# Mutations in a minibinder against Branchiostoma lanceolatum Hypp9652

The binder covered a surface of the Hypp9652 protein from Branchiostoma lanceolatum where short helices and loops meet a set of β-strands. All structures and binding effects described here were predicted by computation rather than measured.

Target sequence, possibly a single domain: MEHFVGTWKLFRFDFEKMKKFYVSLGLPAAVFDAPKERWNILKLEVTGDGTIWKHCNFPKGDETVTFDLEHGTFTRMGSTGQQASPQGSFKMKDGVVFTEESVGGDRKLTGTKKMDGDDMILGKTFGDISAEAVFQKCE

Starting binder, 66 residues in three helices: MTPKEIYQDLRVAVFRKVFAGEGVTFEVIKKMSEAIEKIKSMLKSGGASDEEINEELEKLRDIISQ

Each trial mutated the best design so far and was compared with it. Mutated positions always belong to the binder.

## Trial 1. p.Lys17Phe/p.Phe19Asp

Binding was modelled for p.Lys17Phe/p.Phe19Asp, and the result was a large loss. No reliable pose emerged. In helix 1, Lys17 had formed a salt bridge with target Glu63, while Phe19 had nestled among target Met18, Tyr22, Leu122 and Ala133. Placing a carboxylate in that nonpolar pocket was probably costly, although the mutations were not separated.

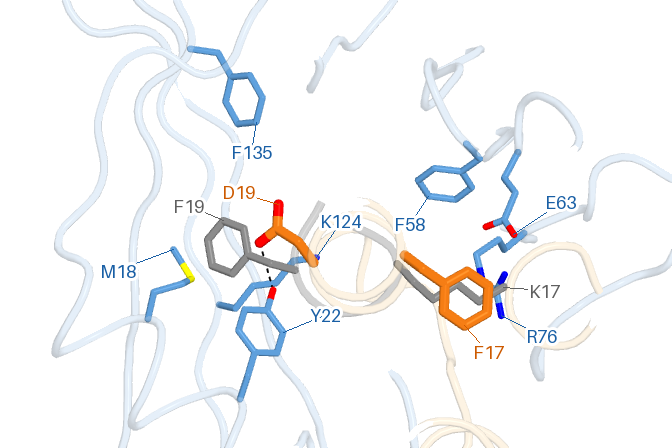
The p.Lys17Phe/p.Phe19Asp site with target Met18, Tyr22 and Glu63; old side chains are gray, new ones orange and target residues blue. Each close-up shows one of several predicted models, with close polar atoms joined by dashes; a bond that most other predictions lack is treated as absent in the text.

## Trial 2. p.Glu58Gln/p.Ser65Thr

The modelled interface after p.Glu58Gln/p.Ser65Thr was plausibly as stable as before. In helix 3, Gln58 gave up a salt bridge to target Lys60, and Thr65 only grazed that lysine, against which serine had rested. These contacts appeared to matter little, and the starting design was kept.

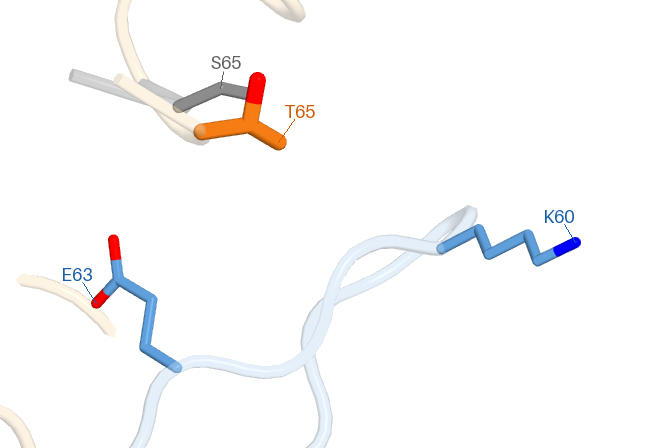
The p.Ser65Thr site with target Lys60 and Glu63.

## Trial 3. p.Phe15Ala/p.Arg16Glu

With p.Phe15Ala/p.Arg16Glu, predicted binding weakened sharply. The binder could not be placed with confidence. In helix 1, Phe15 had filled a hydrophobic pocket including target Tyr22, Phe32 and Trp39, and Arg16 had hydrogen-bonded to the backbone of target Cys56 and Asn57. Either the lost ring or the reversed charge could have contributed.

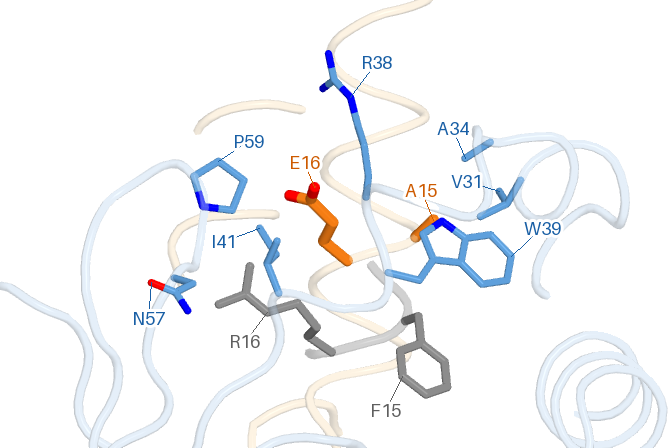
The p.Phe15Ala/p.Arg16Glu site with target Arg38, Trp39 and Asn57.

## Trial 4. p.Glu22Pro/p.Phe26Glu

The prediction for p.Glu22Pro/p.Phe26Glu was a probable gain in affinity. Pro22 lost the glutamate's salt bridges to target Lys113 and Lys124, but lay against target Val65 and Arg76 and may have stiffened the loop after helix 1. In helix 2, Glu26 traded packing on target Leu25 and Phe126 for a salt bridge to target Arg107, keeping the backbone hydrogen bond to target Val103. Both mutations were carried forward, their separate contributions unknown.

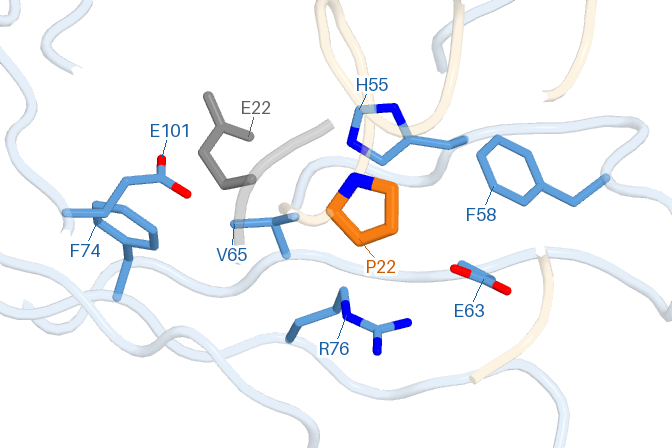
The p.Glu22Pro site with target Val65, Phe74, Arg76 and Glu101.

## Trial 5. p.Arg61His

The p.Arg61His variant was predicted to bind about equally well. In helix 3, Arg61 had lain against target Pro59 and Lys60, whereas the shorter histidine reached only the lysine. The long cationic side chain seemed dispensable, but the mutation was not retained.

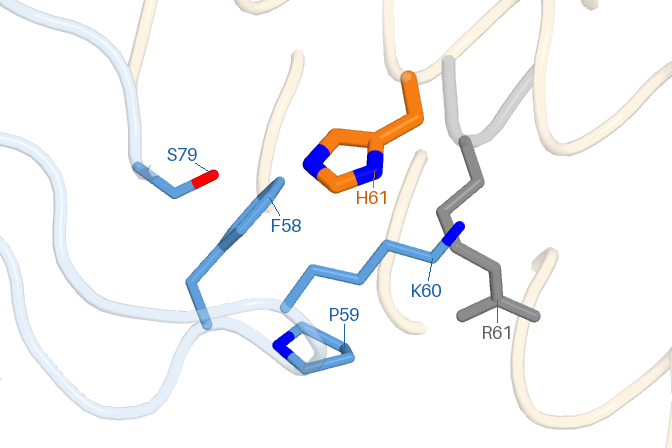
The p.Arg61His site with target Pro59 and Lys60.

## Trial 6. p.Ile29Phe/p.Glu37Ala

For p.Ile29Phe/p.Glu37Ala, the computed result was a large loss of binding. No dependable pose was found. In helix 2, Ile29 had fitted against target Leu25, Gly26 and Leu27, and Glu37 against target Pro28. A rigid ring may have crowded this stretch, though a contribution from Ala37 could not be excluded.

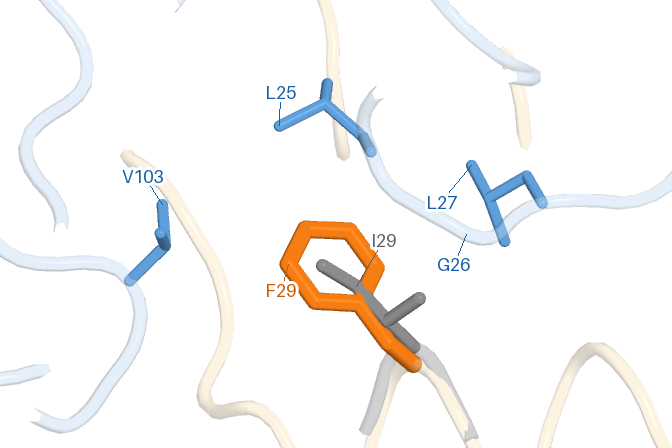
The p.Ile29Phe site with target Leu25, Gly26 and Leu27.

## Trial 7. p.Glu5Trp/p.Pro22Asp

After p.Glu5Trp/p.Pro22Asp, the modelled interface was plausibly less stable. Trp5, early in helix 1, lost the glutamate's contact with target Arg38 and found no lasting partner. Asp22 restored salt bridges to target Lys113 and Lys124 but sat near target Glu101. Repulsion there, a looser loop or the change at position 5 may have outweighed those bridges.

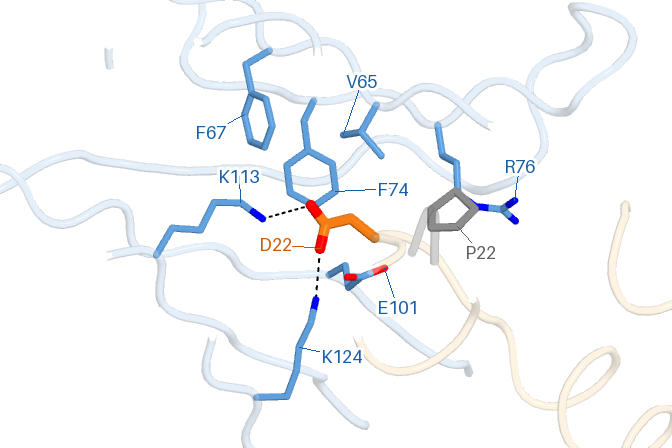
The p.Pro22Asp site with target Glu101, Lys113 and Lys124.

## Trial 8. p.Arg11Leu

With p.Arg11Leu, predicted binding improved. In helix 1, Arg11 had hydrogen-bonded to the backbone of target Ala30 and touched target Val31 and Asp33. Leucine instead packed against Ala30 and Val31, and binder Val14 also reached Val31. A compact aliphatic group apparently suited this nonpolar patch, and the mutation was carried forward.

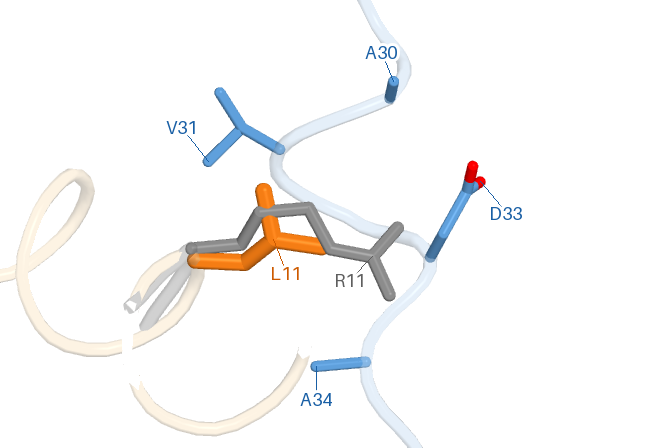
The p.Arg11Leu site with target Ala30, Val31 and Asp33.

## Trial 9. p.Phe15Leu/p.Glu26Gln

The calculation for p.Phe15Leu/p.Glu26Gln pointed to a probable loss in affinity. Leu15 still met target Tyr22, Phe32 and Trp39 but no longer reached target Phe13, Met18 or Leu42. Neutral Gln26 lost the salt bridge to target Arg107. An underfilled pocket and a missing charge pair were both credible causes.

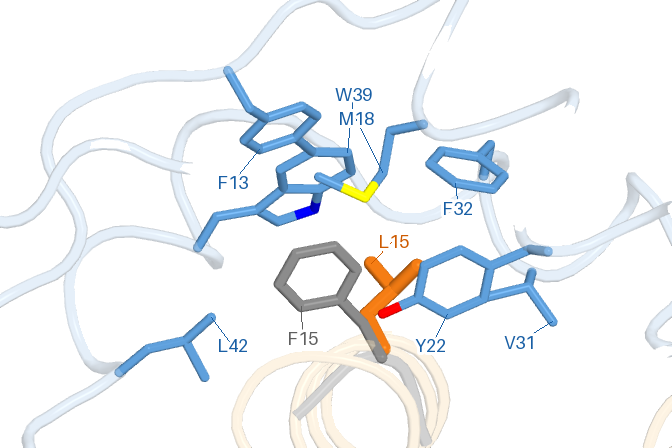
The p.Phe15Leu site with target Phe13, Met18, Tyr22 and Trp39.

## Trial 10. p.Ile36Phe/p.Lys40Asn

The p.Ile36Phe/p.Lys40Asn variant was expected to bind far worse. In helix 2, Phe36 kept the isoleucine's contact with target Pro28 and added target Val31. Asn40 lost the lysine's salt bridge to target Asp33 and scarcely reached target Ala30. The lost bridge or crowding by the ring may have mattered, but the contacts did not clearly explain so large a drop.

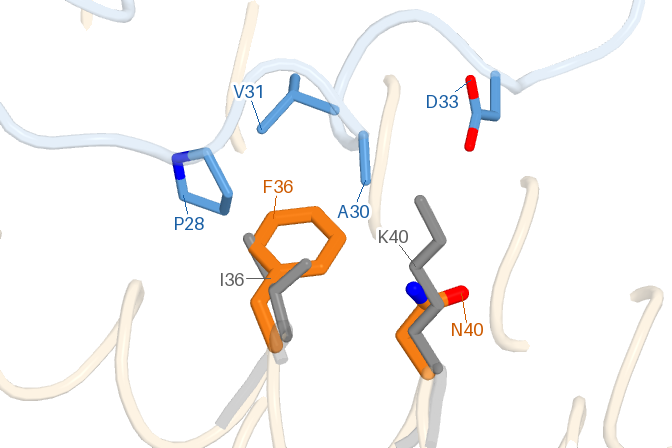
The p.Ile36Phe/p.Lys40Asn site with target Pro28, Ala30, Val31 and Asp33.

## Trial 11. p.Phe19Lys/p.Glu58Ala

Modelling of p.Phe19Lys/p.Glu58Ala returned a large loss of binding. The pose shifted, and Lys19, lacking all of the ring's packing, lay near the like charge of target Lys124. Ala58 lost the salt bridge to target Lys60. Since that bridge had seemed expendable in trial 2, position 19 was the likelier cause.

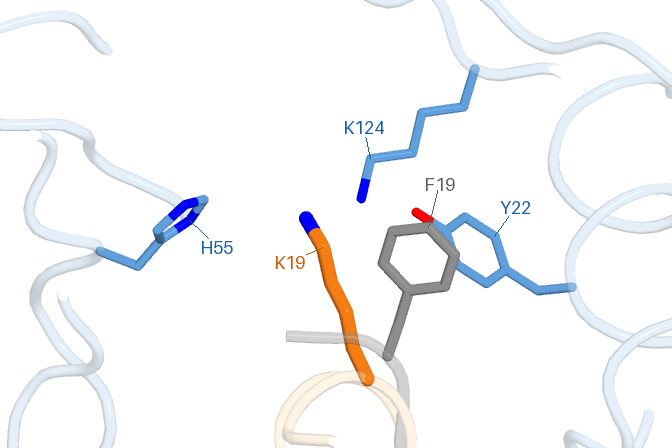
The p.Phe19Lys site with target Tyr22, His55 and Lys124, the old binder overlaid on the new pose.

## Trial 12. p.Phe15Ala/p.Ile29Met

The computed interface after p.Phe15Ala/p.Ile29Met was plausibly much less stable. Of the ring's former partners, Ala15 retained only target Tyr22 and Trp39. Met29 lost target Gly26 but stayed on target Leu25 and Leu27. The emptied pocket was the more probable explanation, consistent with trials 3 and 9.

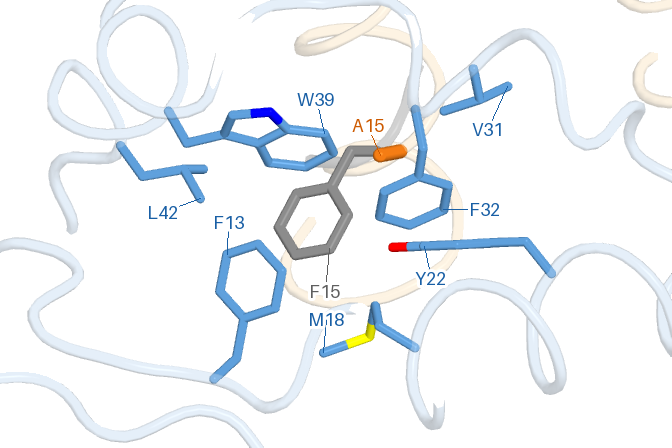
The p.Phe15Ala site with target Tyr22, Phe32, Trp39 and Leu42.

## Trial 13. p.Gln8Phe/p.Arg16Val

With p.Gln8Phe/p.Arg16Val, predicted binding held steady. In helix 1, Phe8 lost the glutamine's hydrogen bond to target Arg38 but spread across target Asp33, Ala34, Pro35 and Arg38. Val16 kept contact with target Leu42 and Phe58 without the arginine's hydrogen bonds to the target backbone. Those bonds were apparently dispensable or compensated for. Neither mutation was kept.

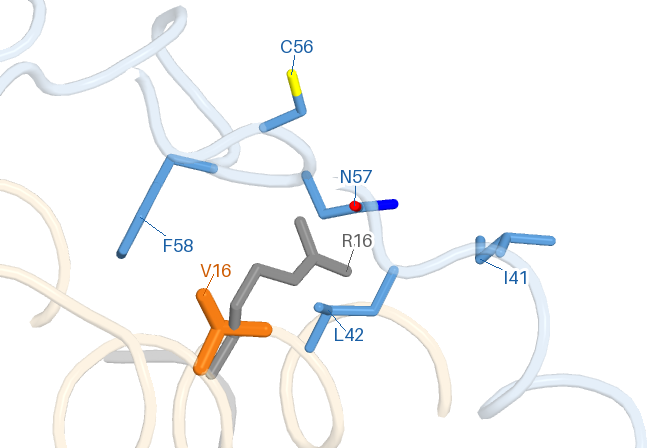
The p.Arg16Val site with target Leu42, Cys56, Asn57 and Phe58.

## Trial 14. p.Lys17His/p.Val24Ala

The prediction for p.Lys17His/p.Val24Ala was a probable large loss in affinity. His17, shorter and mostly neutral, lost the salt bridge to target Glu63 and the packing on target Phe58. In the loop, valine and alanine alike only brushed the target near its Val103. The contacts implicated position 17, though an effect on loop shape remained possible.

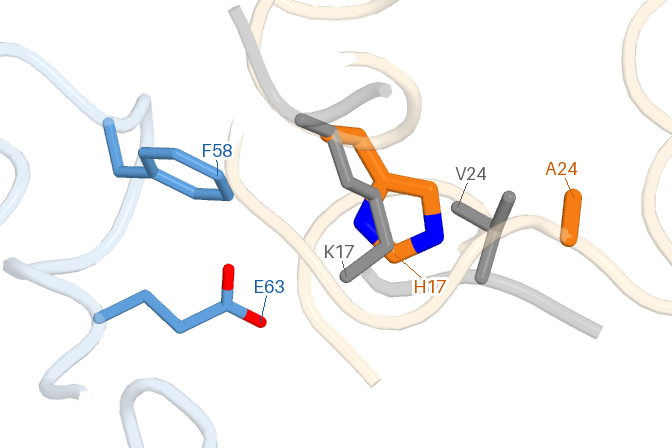
The p.Lys17His/p.Val24Ala sites with target Phe58 and Glu63.

## Trial 15. p.Gln8Glu/p.Arg16Gln

The p.Gln8Glu/p.Arg16Gln variant was predicted to bind better. Glu8 turned a hydrogen bond with target Arg38 into a salt bridge, joining binder Glu5 and Asp9 around that arginine. Gln16 gave up hydrogen bonds to the target backbone but added packing on target His55 and Asn57 to that on Leu42 and Phe58. Charge pairing, a closer fit or both may have helped, and the pair was carried forward.

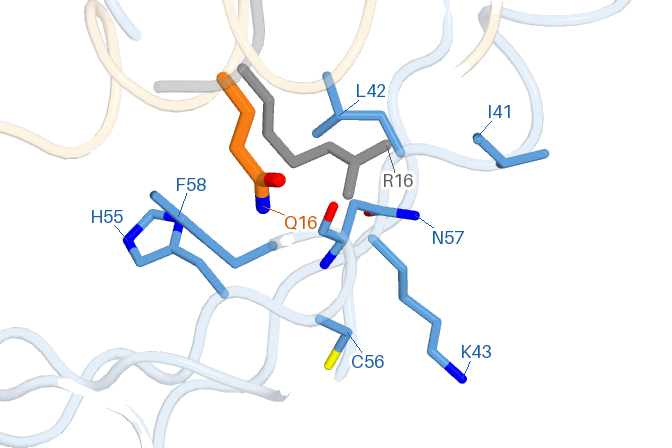
The p.Arg16Gln site with target Leu42, His55, Asn57 and Phe58.

## Trial 16. p.Asp62Asn/p.Ser65Arg

For p.Asp62Asn/p.Ser65Arg, the modelled result was parity with the best design so far. Asn62 lost a salt bridge to target Lys60, while Arg65 replaced the serine's packing with a hydrogen bond to that lysine's backbone. This face of helix 3 again seemed tolerant, and the mutations were not retained.

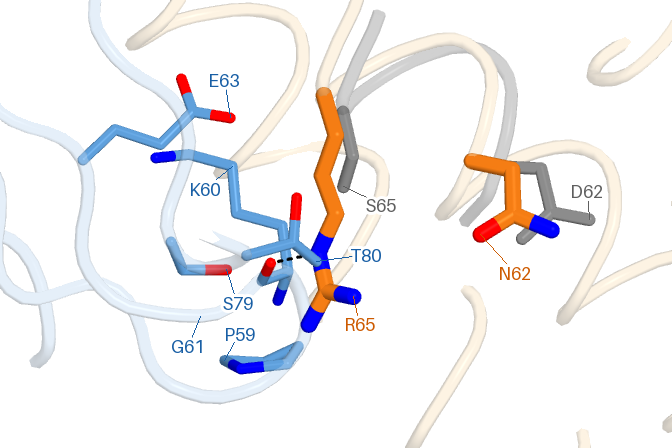
The p.Asp62Asn/p.Ser65Arg site with target Pro59, Lys60 and Glu63.

## Trial 17. p.Leu11Phe

After p.Leu11Phe, the predicted interface was plausibly far less stable. By this stage leucine touched target Ala30, Val31, Asp33 and Ala34, whereas phenylalanine met only Ala30 and Val31. Binder Gln16 and Ala20 also lost contacts. The site seemed to require the right shape as well as hydrophobicity, with a broad, rigid ring fitting poorly.

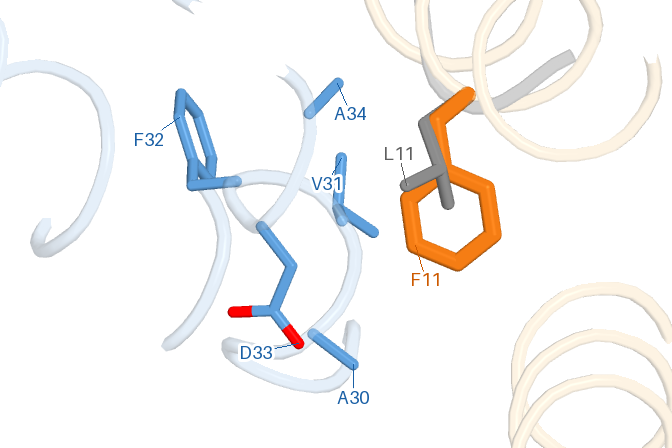
The p.Leu11Phe site with target Ala30, Val31, Asp33 and Ala34.

## Trial 18. p.Val24Ala/p.Glu58Tyr

With p.Val24Ala/p.Glu58Tyr, computed binding weakened. Ala24 lacked the backbone hydrogen bond that Val24 now made to target Glu101, and Tyr58 lost the salt bridge to target Lys60. Given trials 2 and 14, the branched valine may have helped position the loop, although it was never tested alone.

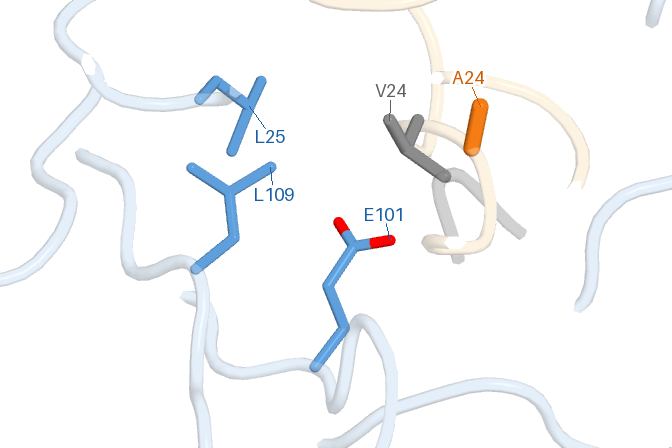
The p.Val24Ala site with target Leu25, Glu101 and Leu109.

## Trial 19. p.Phe15His/p.Glu26Val

The calculation for p.Phe15His/p.Glu26Val indicated a probable large loss in affinity. His15 added a hydrogen bond to target Tyr22 but lost target Phe13 and Phe32, leaving a polar ring in a hydrophobic pocket. Val26 could not pair with target Arg107. Both changes may have contributed.

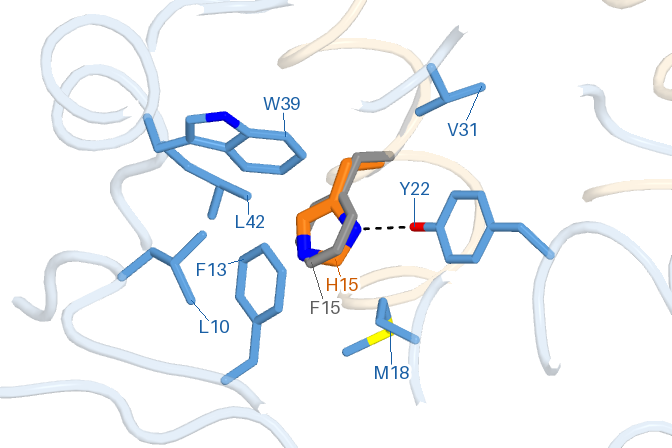
The p.Phe15His site with target Phe13, Met18, Tyr22 and Trp39.

## The final design and what the target favors

The best design overall came from trial 15 and carried p.Gln8Glu/p.Arg11Leu/p.Arg16Gln/p.Glu22Pro/p.Phe26Glu. It was predicted to bind far better than the starting design, with a confidently modelled interface.

Final binder: MTPKEIYEDLLVAVFQKVFAGPGVTEEVIKKMSEAIEKIKSMLKSGGASDEEINEELEKLRDIISQ

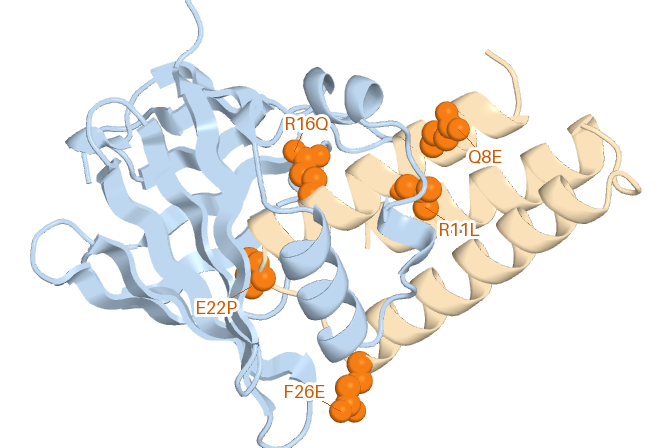
The whole final complex, with the target in pale blue, the binder in pale orange and side chains that differ from the start as orange spheres.

The predictions favored a binder anchored by helix 1, with Phe15 and Phe19 in the hydrophobic pockets around target Tyr22 and Leu11 against target Ala30 and Val31. Around that core they favored acidic side chains facing target Arg38 and Arg107 (binder positions 5, 8, 9 and 26), neutral Gln16 followed by Lys17, and Pro22 and Val24 in the loop. Helix 3 tolerated several polar substitutions near target Lys60.

The predictions argued against smaller or polar residues at binder position 15, charges at 19 and an aromatic ring at 11. Variants with rings at 29 or 36, the latter also lacking Lys40, fared poorly too. Of these preferences, only those at position 11 came from single mutations, and the rest were inferred from pairs.